Nanobody design against a Streptomyces K structural protein

The target is a K structural protein from Streptomyces, and the sequence used may be just one of its domains.

Target sequence: MSAPSAHPRHGRRFGVDIQPITSTETVTADRAWLMNLHGSGMNTTITLDVTKFTSGTHYVAASGPLMPYHRFKSGLPLGRLTASGLYAPYKADATDGSEVLAGLLATETTFNPTTTKVAAALLVHGQVKTAKLPVALTVPAAEDRTDSIVFTA

The binder is a 120-residue nanobody. Numbering runs sequentially along each chain, not by an antibody scheme.

Starting design: EVQLVESGGGLVQAGGSLRLSCAASGFTISKARTTWYRQAPGKEREWVAAINRKGIINYADSVKGRFTISRDNSKNTVYLQMNSLKPEDTAVYYCNVVTIPGRRTLADYWGQGTQVTVSS

Co-folded model of the target and the binder:
């Protein structure tokens, strides 16, 4: 059951716009509504390095003619490889850039088993239940992440 | 102003050793991932070794057992000890630093490079 995109609690300009505009945080919250409004539901387009992912753990393998494609699980924690700019599974103990959490794979993503690079959507903000992720995540400290996701248990 | 200065390169005979230094100013090296890359003329830049903020270290297969990366926080410097050098190690060596100074934004800095030449 999805919550309706509720109108009257519309928040911004015509519903319930009661936000004070002042200091850095208040001004950031006015521009955070630009970032949140513009980032809400907006995902960054990225390219995955398929060679860094593991069947079973990260994707469901193709199985026969009726299921000819591999399928990445939505919600996979991802990091950006510094050398290639491609994205790989977040790994806290890496040294290649994937030790920095960049966000989550926004949607289930199918790909041809012979493909080594796959276009995908990165979720970089929002509220997420950590227990519902497809792989375990210990949320890293601020120095090891670039996402703006609020993780809850 | 952030600066990275590589030093310690030079000419050495095969089998010899050199220690490269990457000295940082304008930020704290222990809060960053430091990576050594190398580039020979006409070739693509090659990843060599890295040490991340937590002190985790990885090496390229071609240098494992011969090269050792280390970090001295009191000198704000990362080192690459290169032993058993081979002519194939001849390249300009660069240090690269990546950190997140705030606002969830990566900052990426490069040094000028130091030449290592290994003669047979």
């Amino acid at each position: 059951m999805s919550a309706p995109s509720a109108h009257p609690r519309h928040g911004r300009r015509f519903g319930v716009d009661i936000q004070p505009i002042t200091s850095t945080e208040t001004v950031t919250a006015d521009r955070a509504w630009l970032m949140n409004l513009h980032g809400s539901g907006m995902n960054t387009t990225i390219t995955l390095d398929v060679t860094k992912f593991t069947s079973g753990t990260h994707y469901v393998a193709a199985s026969g003619p009726l299921m000819p494609y591999h399928r990445f699980k939505s919600g996979l924690p991802l990091g950006r490889l510094t050398a290639s700019g491609l994205y790989a599974p977040y790994k806290a103990d890496a040294t290649d850039g994937s030790e920095v959490l960049a966000g989550l794979l926004a949607t289930e993503t199918t790909f041809n088993p012979t493909t080594t690079k796959v276009a995908a959507a990165l979720l970089v903000h929002g509220q997420v239940k950590t227990a519902k992720l497809p792989v375990a995540l210990t949320v890293p400290a601020a120095e090891d992440r670039t996402d703006s996701i609020v993780f809850t248990a | 102003e952030v600066q990275l200065v590589e030093s310690g390169g030079g000419l050495v005979q095969a089998g010899g050793s050199l220690r490269l230094s990457c000295a940082a100013s304008g930020f704290t090296i222990s809060k960053a991932r430091t990576t050594w890359y190398r580039q020979a003329p006409g070739k693509e830049r090659e990843w060599v070794a890295a040490i991340n903020r937590k002190g985790i270290i990885n090496y390229a297969d071609s240098v494992k057992g011969r090269f050792t990366i280390s970090r001295d926080n009191s000198k704000n410097t990362v080192y690459l000890q290169m032993n058993s050098l081979k002519p194939e190690d001849t390249a300009v060596y660069y240090c690269n630093v990546v950190t997140i100074p705030g606002r969830r934004t990566l900052a990426d800095y490069w040094g000028q490079g130091t030449q290592v030449t290994v003669s047979s």

The site is made of target loops: T82, a stretch from Y90 to V100, and another from P140 to S148. They mix acidic side chains with small polar and nonpolar ones. Every structure and binding effect described here is computed, not measured. Each candidate is compared with the parent sequence, the best design up to that point.

Candidate 1. If R53Y is tested, it should come out far behind the parent sequence. In the binder's CDR2, R53 rests against target E143 and forms a salt bridge with D144. Tyrosine yields no reliable bound model, probably because a neutral ring cannot replace that charge pairing. R53 stays.

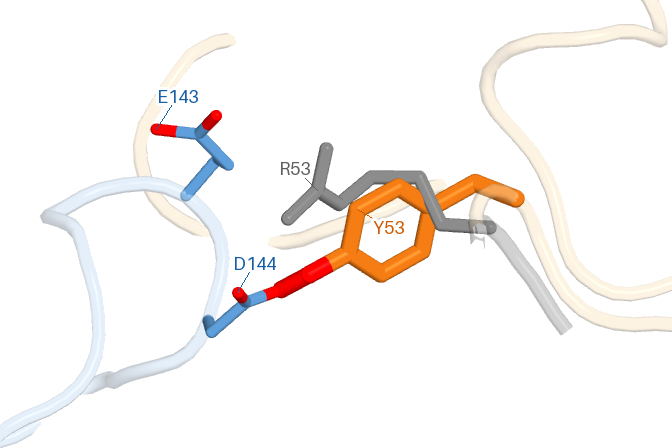
R53Y near target E143 and D144, with the old side chain in gray, the new one in orange and target residues in blue. Each close-up shows one of several predicted models, with close polar atoms joined by dashes; only those that persist from model to model count as bonds in the text.

Candidate 2. As for I56Y, the binder is predicted to end up binding better. In CDR2, isoleucine touches target D93 and T95, whereas tyrosine keeps only D93. The gains are nearby: binder N52 adds a hydrogen bond to the target's A92 backbone and contact with E99, and binder R53 settles against D144. The ring may help seat the whole loop. I56Y enters the parent sequence.

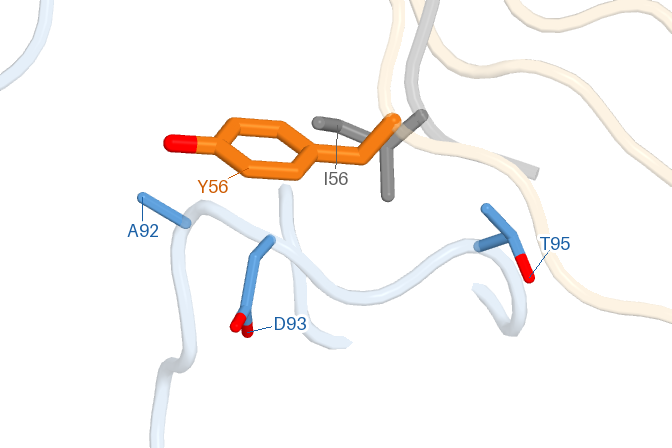
I56Y beside target A92, D93 and T95.

Candidate 3. In the Y56R variant, the predicted bond with the target is far weaker than in the parent sequence. Tyrosine lies against target D93, while arginine leaves the binder without a dependable placement. A nearby acid evidently does not guarantee a home for a positive charge, and the shape of the side chain may matter more here. Y56 stays.

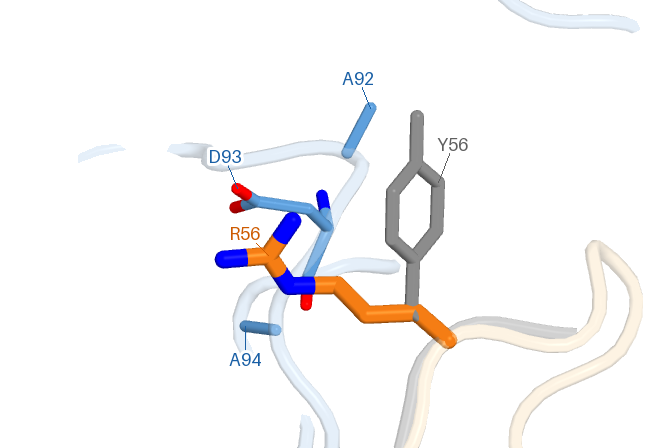
Y56R laid onto the parent's pose, with target A92, D93 and A94.

Candidate 4. Computationally, the binder carrying R33Y binds very unfavorably compared with the parent sequence. R33, in CDR1, hydrogen-bonds to target T82, lies against T95 and E99, and forms a salt bridge with E99. Tyrosine gives no trustworthy complex, plausibly because it lacks both the charge and the flexible reach of arginine. The edit is dropped.

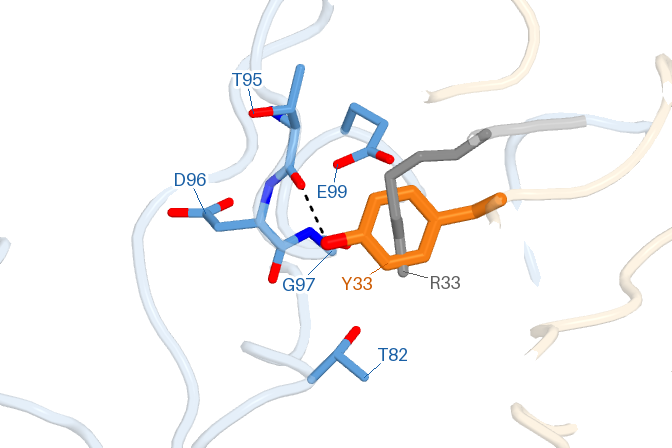
R33Y among target T82, T95, D96, G97 and E99.

Candidate 5. If K54R and I100M are tested together, they should come out ahead of the parent sequence. In CDR2, lysine only grazes target Y90, A92 and D144. Arginine hydrogen-bonds to Y90 and the E99 backbone, presses against A92 and D144, and forms a salt bridge with D144. In CDR3, isoleucine touches target V100 and E143 through T146, but methionine retains just E143. Elsewhere, binder R33 and N58 gain hydrogen bonds to the backbone of target T95 and D93 respectively, and binder Y56 reaches A92. Arginine's broad, donor-rich tip is an appealing explanation, but this candidate cannot separate the edits. Both enter the parent sequence.

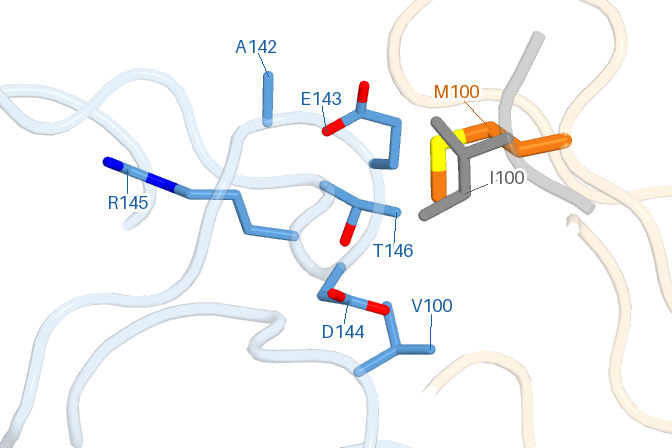
I100M with target V100 and A142 through T146.

Candidate 6. As for N52R, the binder is expected to end up binding much worse. N52, in CDR2, hydrogen-bonds to the backbone of target A92 and A94 and sits against T95 and E99. With arginine, no convincing bound arrangement emerges. A position this close to the target's backbone probably has no room for so long a side chain. N52 stays.

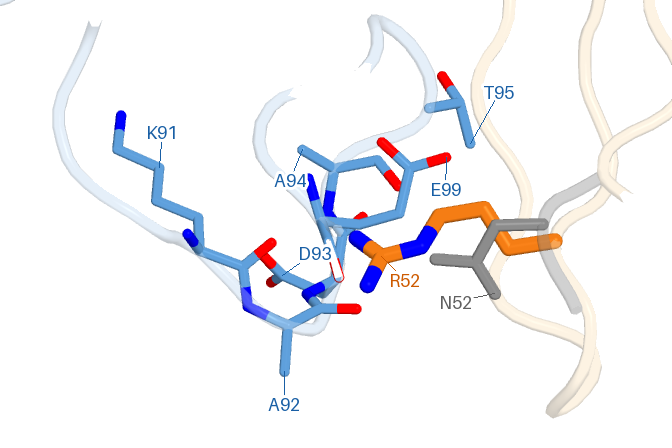
N52R laid onto the parent's pose, with target K91 through T95 and E99.

Candidate 7. In the R54M variant, the modelled bond with the target is weaker than in the parent sequence. Methionine merely brushes target D144, giving up arginine's salt bridge there, its hydrogen bonds to Y90 and the E99 backbone, and its contact with A92. This suggests that a long, flexible side chain needs a charged, hydrogen-bonding tip to be useful here. R54 stays.

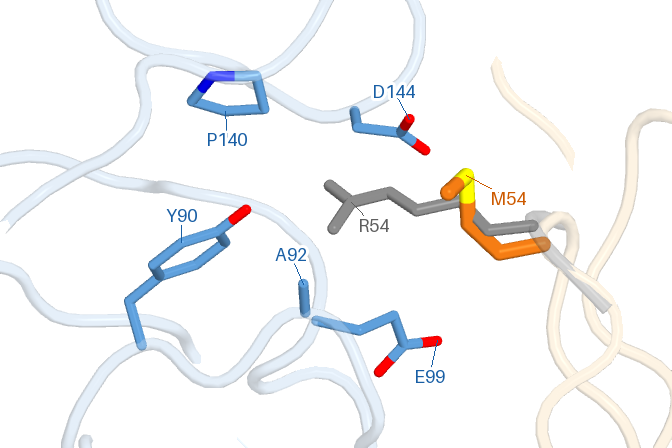
R54M with target Y90, A92, E99, P140 and D144.

Candidate 8. Computationally, the binder carrying R33Y, now made on the updated parent sequence, binds far less favorably than that parent. Here binder R33 hydrogen-bonds to the target's T95 backbone as well as engaging T82 and E99. Tyrosine again gives no reliable complex, so the edits adopted in between do not appear to make this arginine dispensable. R33 stays.

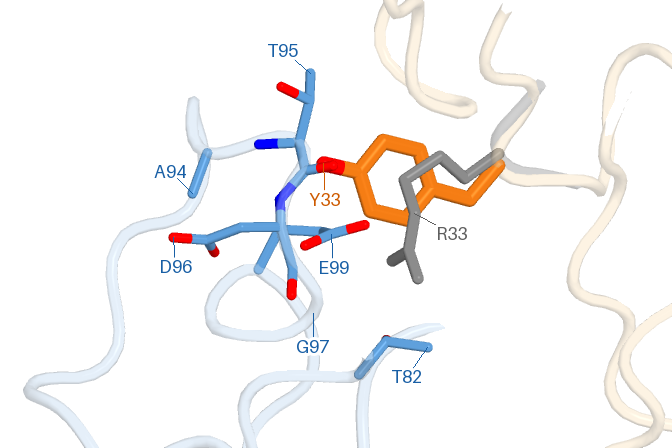
R33Y laid onto the parent's pose, with target T82, A94 through G97 and E99.

Candidate 9. If R54Y is tested, it should come out far behind the parent sequence. Tyrosine touches and hydrogen-bonds to target D144, but the salt bridge and the links to Y90, A92 and E99 disappear. Binder N58 also loses its hydrogen bond to the target's D93 backbone. As with methionine, a neutral side chain seems unable to tie the target's loops together as arginine does. The edit is dropped.

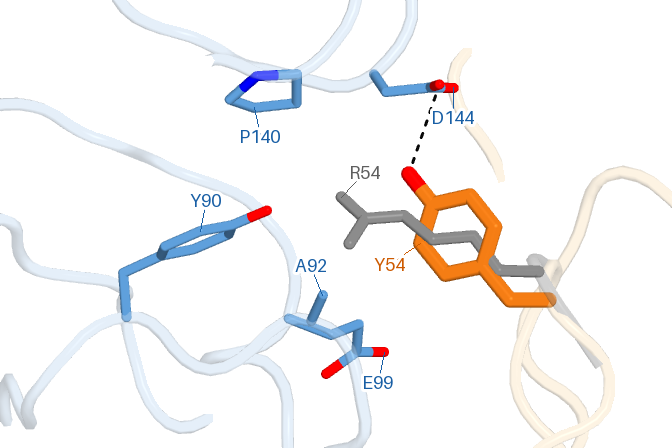
R54Y with target Y90, A92, E99, P140 and D144.

Candidate 10. As for R33T with V98G, the binder is predicted to end up binding much worse. Threonine still touches target T95 and hydrogen-bonds to E99, but loses the salt bridge and the hydrogen bonds to T82 and the T95 backbone. In CDR3, valine's faint contact with target T82 vanishes with glycine. Binder P101 gains contact with target V100 and E143, while binder M100 leaves E143 and binder R104 loses its T146 contact and S148 hydrogen bond. Losing R33 is a plausible cause, though glycine could also loosen CDR3. Neither edit is kept.

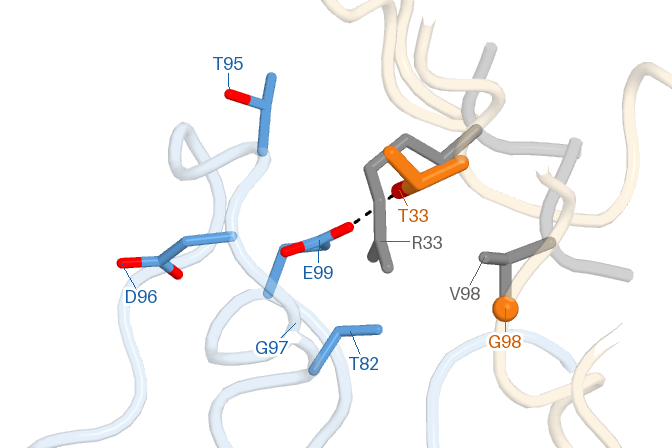
R33T and V98G with target T82, T95, D96, G97 and E99.

Candidate 11. In the variant with Y56I and R104G, the computed bond with the target is far weaker than in the parent sequence. Isoleucine keeps target D93 but loses A92. In CDR3, R104 lies along target T146 and S148 and hydrogen-bonds to S148 and the D147 backbone, whereas glycine hardly reaches T146. Binder N52 also loses its hydrogen bond to target A92, and binder R54 those to Y90 and E99. Undoing I56Y probably contributes, so the cost of R104G alone is unknown. Both edits are dropped.

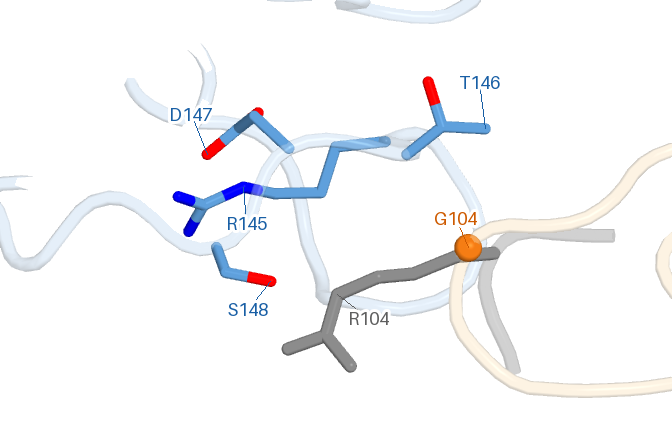
R104G beside target R145 through S148.

Candidate 12. Computationally, the binder carrying A50N binds very unfavorably compared with the parent sequence. In CDR2, the small methyl group of A50 sits against target T95. Asparagine produces no credible bound model, perhaps because a larger, polar group crowds that close fit. A50 stays.

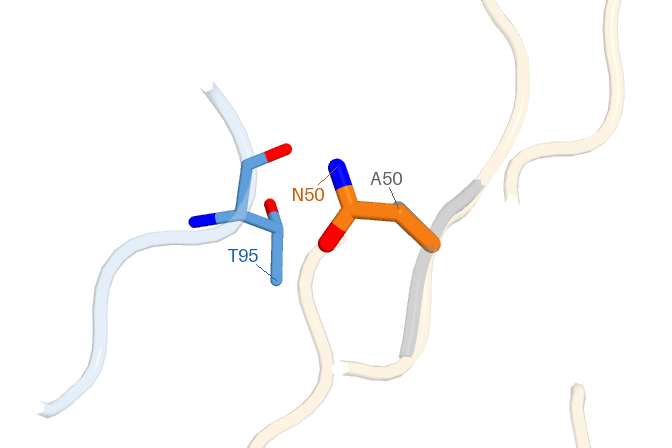
A50N laid onto the parent's pose, next to target T95.

Candidate 13. If M100L and L106F are tested together, they should come out about level with the parent sequence. Both are in CDR3. Leucine trades methionine's contact with target E143 for target V100, and phenylalanine moves position 106 from target T146 to T82. Binder R104 stops lying against target T146 and S148. These positions seem to accept other hydrophobic side chains, although opposing effects could be cancelling. The parent sequence is unchanged.

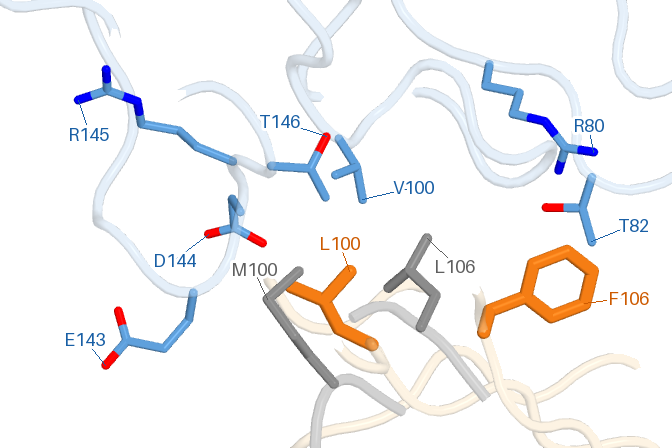
M100L and L106F with target R80, T82, V100 and E143 through T146.

Candidate 14. As for N52S, the binder is expected to end up binding about as well as before. Serine only skims target A94, T95 and E99, and lacks asparagine's hydrogen bonds to the A92 and A94 backbone. The contacts do not explain why that costs so little. Taken with N52R, the result suggests that compact size matters more than those bonds. N52 is retained.

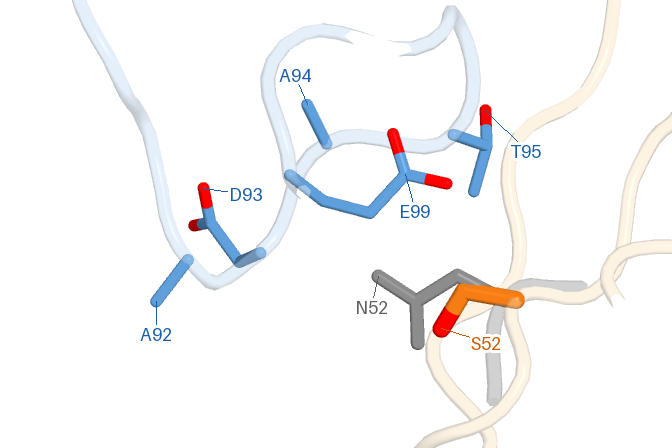
N52S with target A92 through T95 and E99.

Candidate 15. In the R103G variant, the predicted bond with the target is about as strong as in the parent sequence. Neither side chain holds a lasting target contact at this CDR3 position, though neighboring binder R104 rests less closely on target S148. An arginine without a partner apparently adds little, even near an acidic site. The edit is not carried forward.

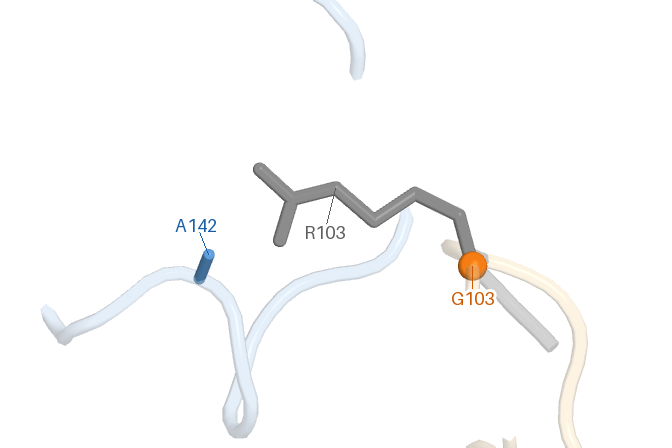
R103G near target A142.

Candidate 16. Computationally, the binder carrying R33N and N52R binds far less favorably than the parent sequence. The edits replace the binder arginine that engages target T82, T95 and E99 and the asparagine that bonds to the A92 and A94 backbone. No dependable complex results, so moving the charge to position 52 does not compensate. N52R alone has a similar effect, which leaves the role of R33N unresolved. Neither is kept.

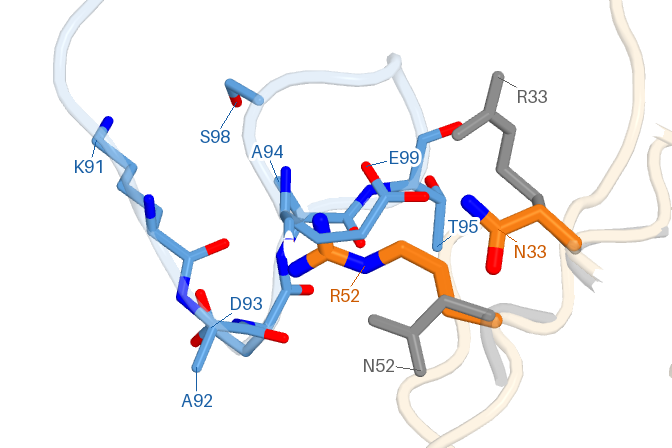
R33N and N52R laid onto the parent's pose, with target K91 through T95, S98 and E99.

Candidate 17. If A50I and Y56W are tested together, they should come out far behind the parent sequence. Binder A50 touches target T95, and binder Y56 lies on A92 and D93. With both enlarged, the binder finds no reliable placement. Crowding at position 50 would agree with A50N, but tryptophan's share cannot be separated. Both edits are dropped.

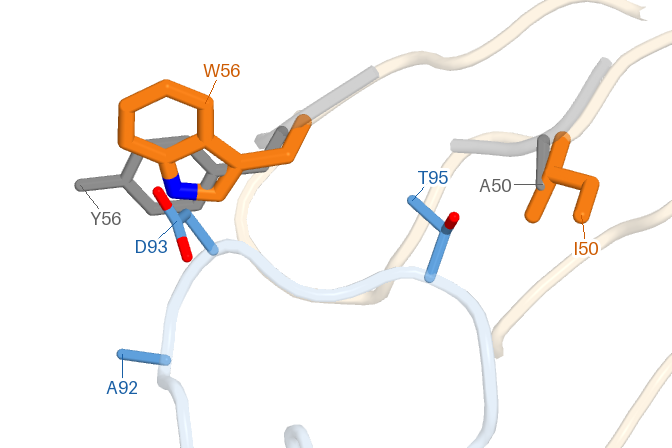
A50I and Y56W with target A92, D93 and T95.

The best design overall is candidate 5, carrying K54R, I56Y and I100M. It is predicted to bind far better than the starting design, and its interface is modelled with confidence.

Final design: EVQLVESGGGLVQAGGSLRLSCAASGFTISKARTTWYRQAPGKEREWVAAINRRGYINYADSVKGRFTISRDNSKNTVYLQMNSLKPEDTAVYYCNVVTMPGRRTLADYWGQGTQVTVSS

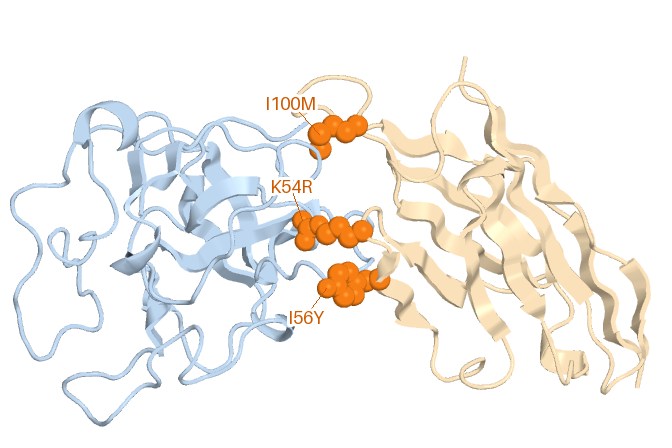
The whole final complex, with the target in pale blue, the binder in pale orange and side chains that differ from the start as orange spheres.

Against this target, the predictions favor arginines with definite acidic partners: binder R33 at target E99, and binder R53 and R54 at target D144, with R54 also reaching Y90 and the E99 backbone. Along target A92 through T95, they favor alanine at binder position 50, a compact polar residue such as asparagine or serine at 52, and tyrosine at 56. Binder N58 adds hydrogen bonds there but is never varied.

CDR3 looks more forgiving in the models, accepting alternative hydrophobic residues at binder positions 100 and 106 and glycine at 103. Binder R104, which engages target T146 through S148, is sensible to keep, though it is never edited alone. The predictions argue against neutral replacements at binder positions 33, 53 and 54, extra bulk at 50, and arginine at 52 or 56.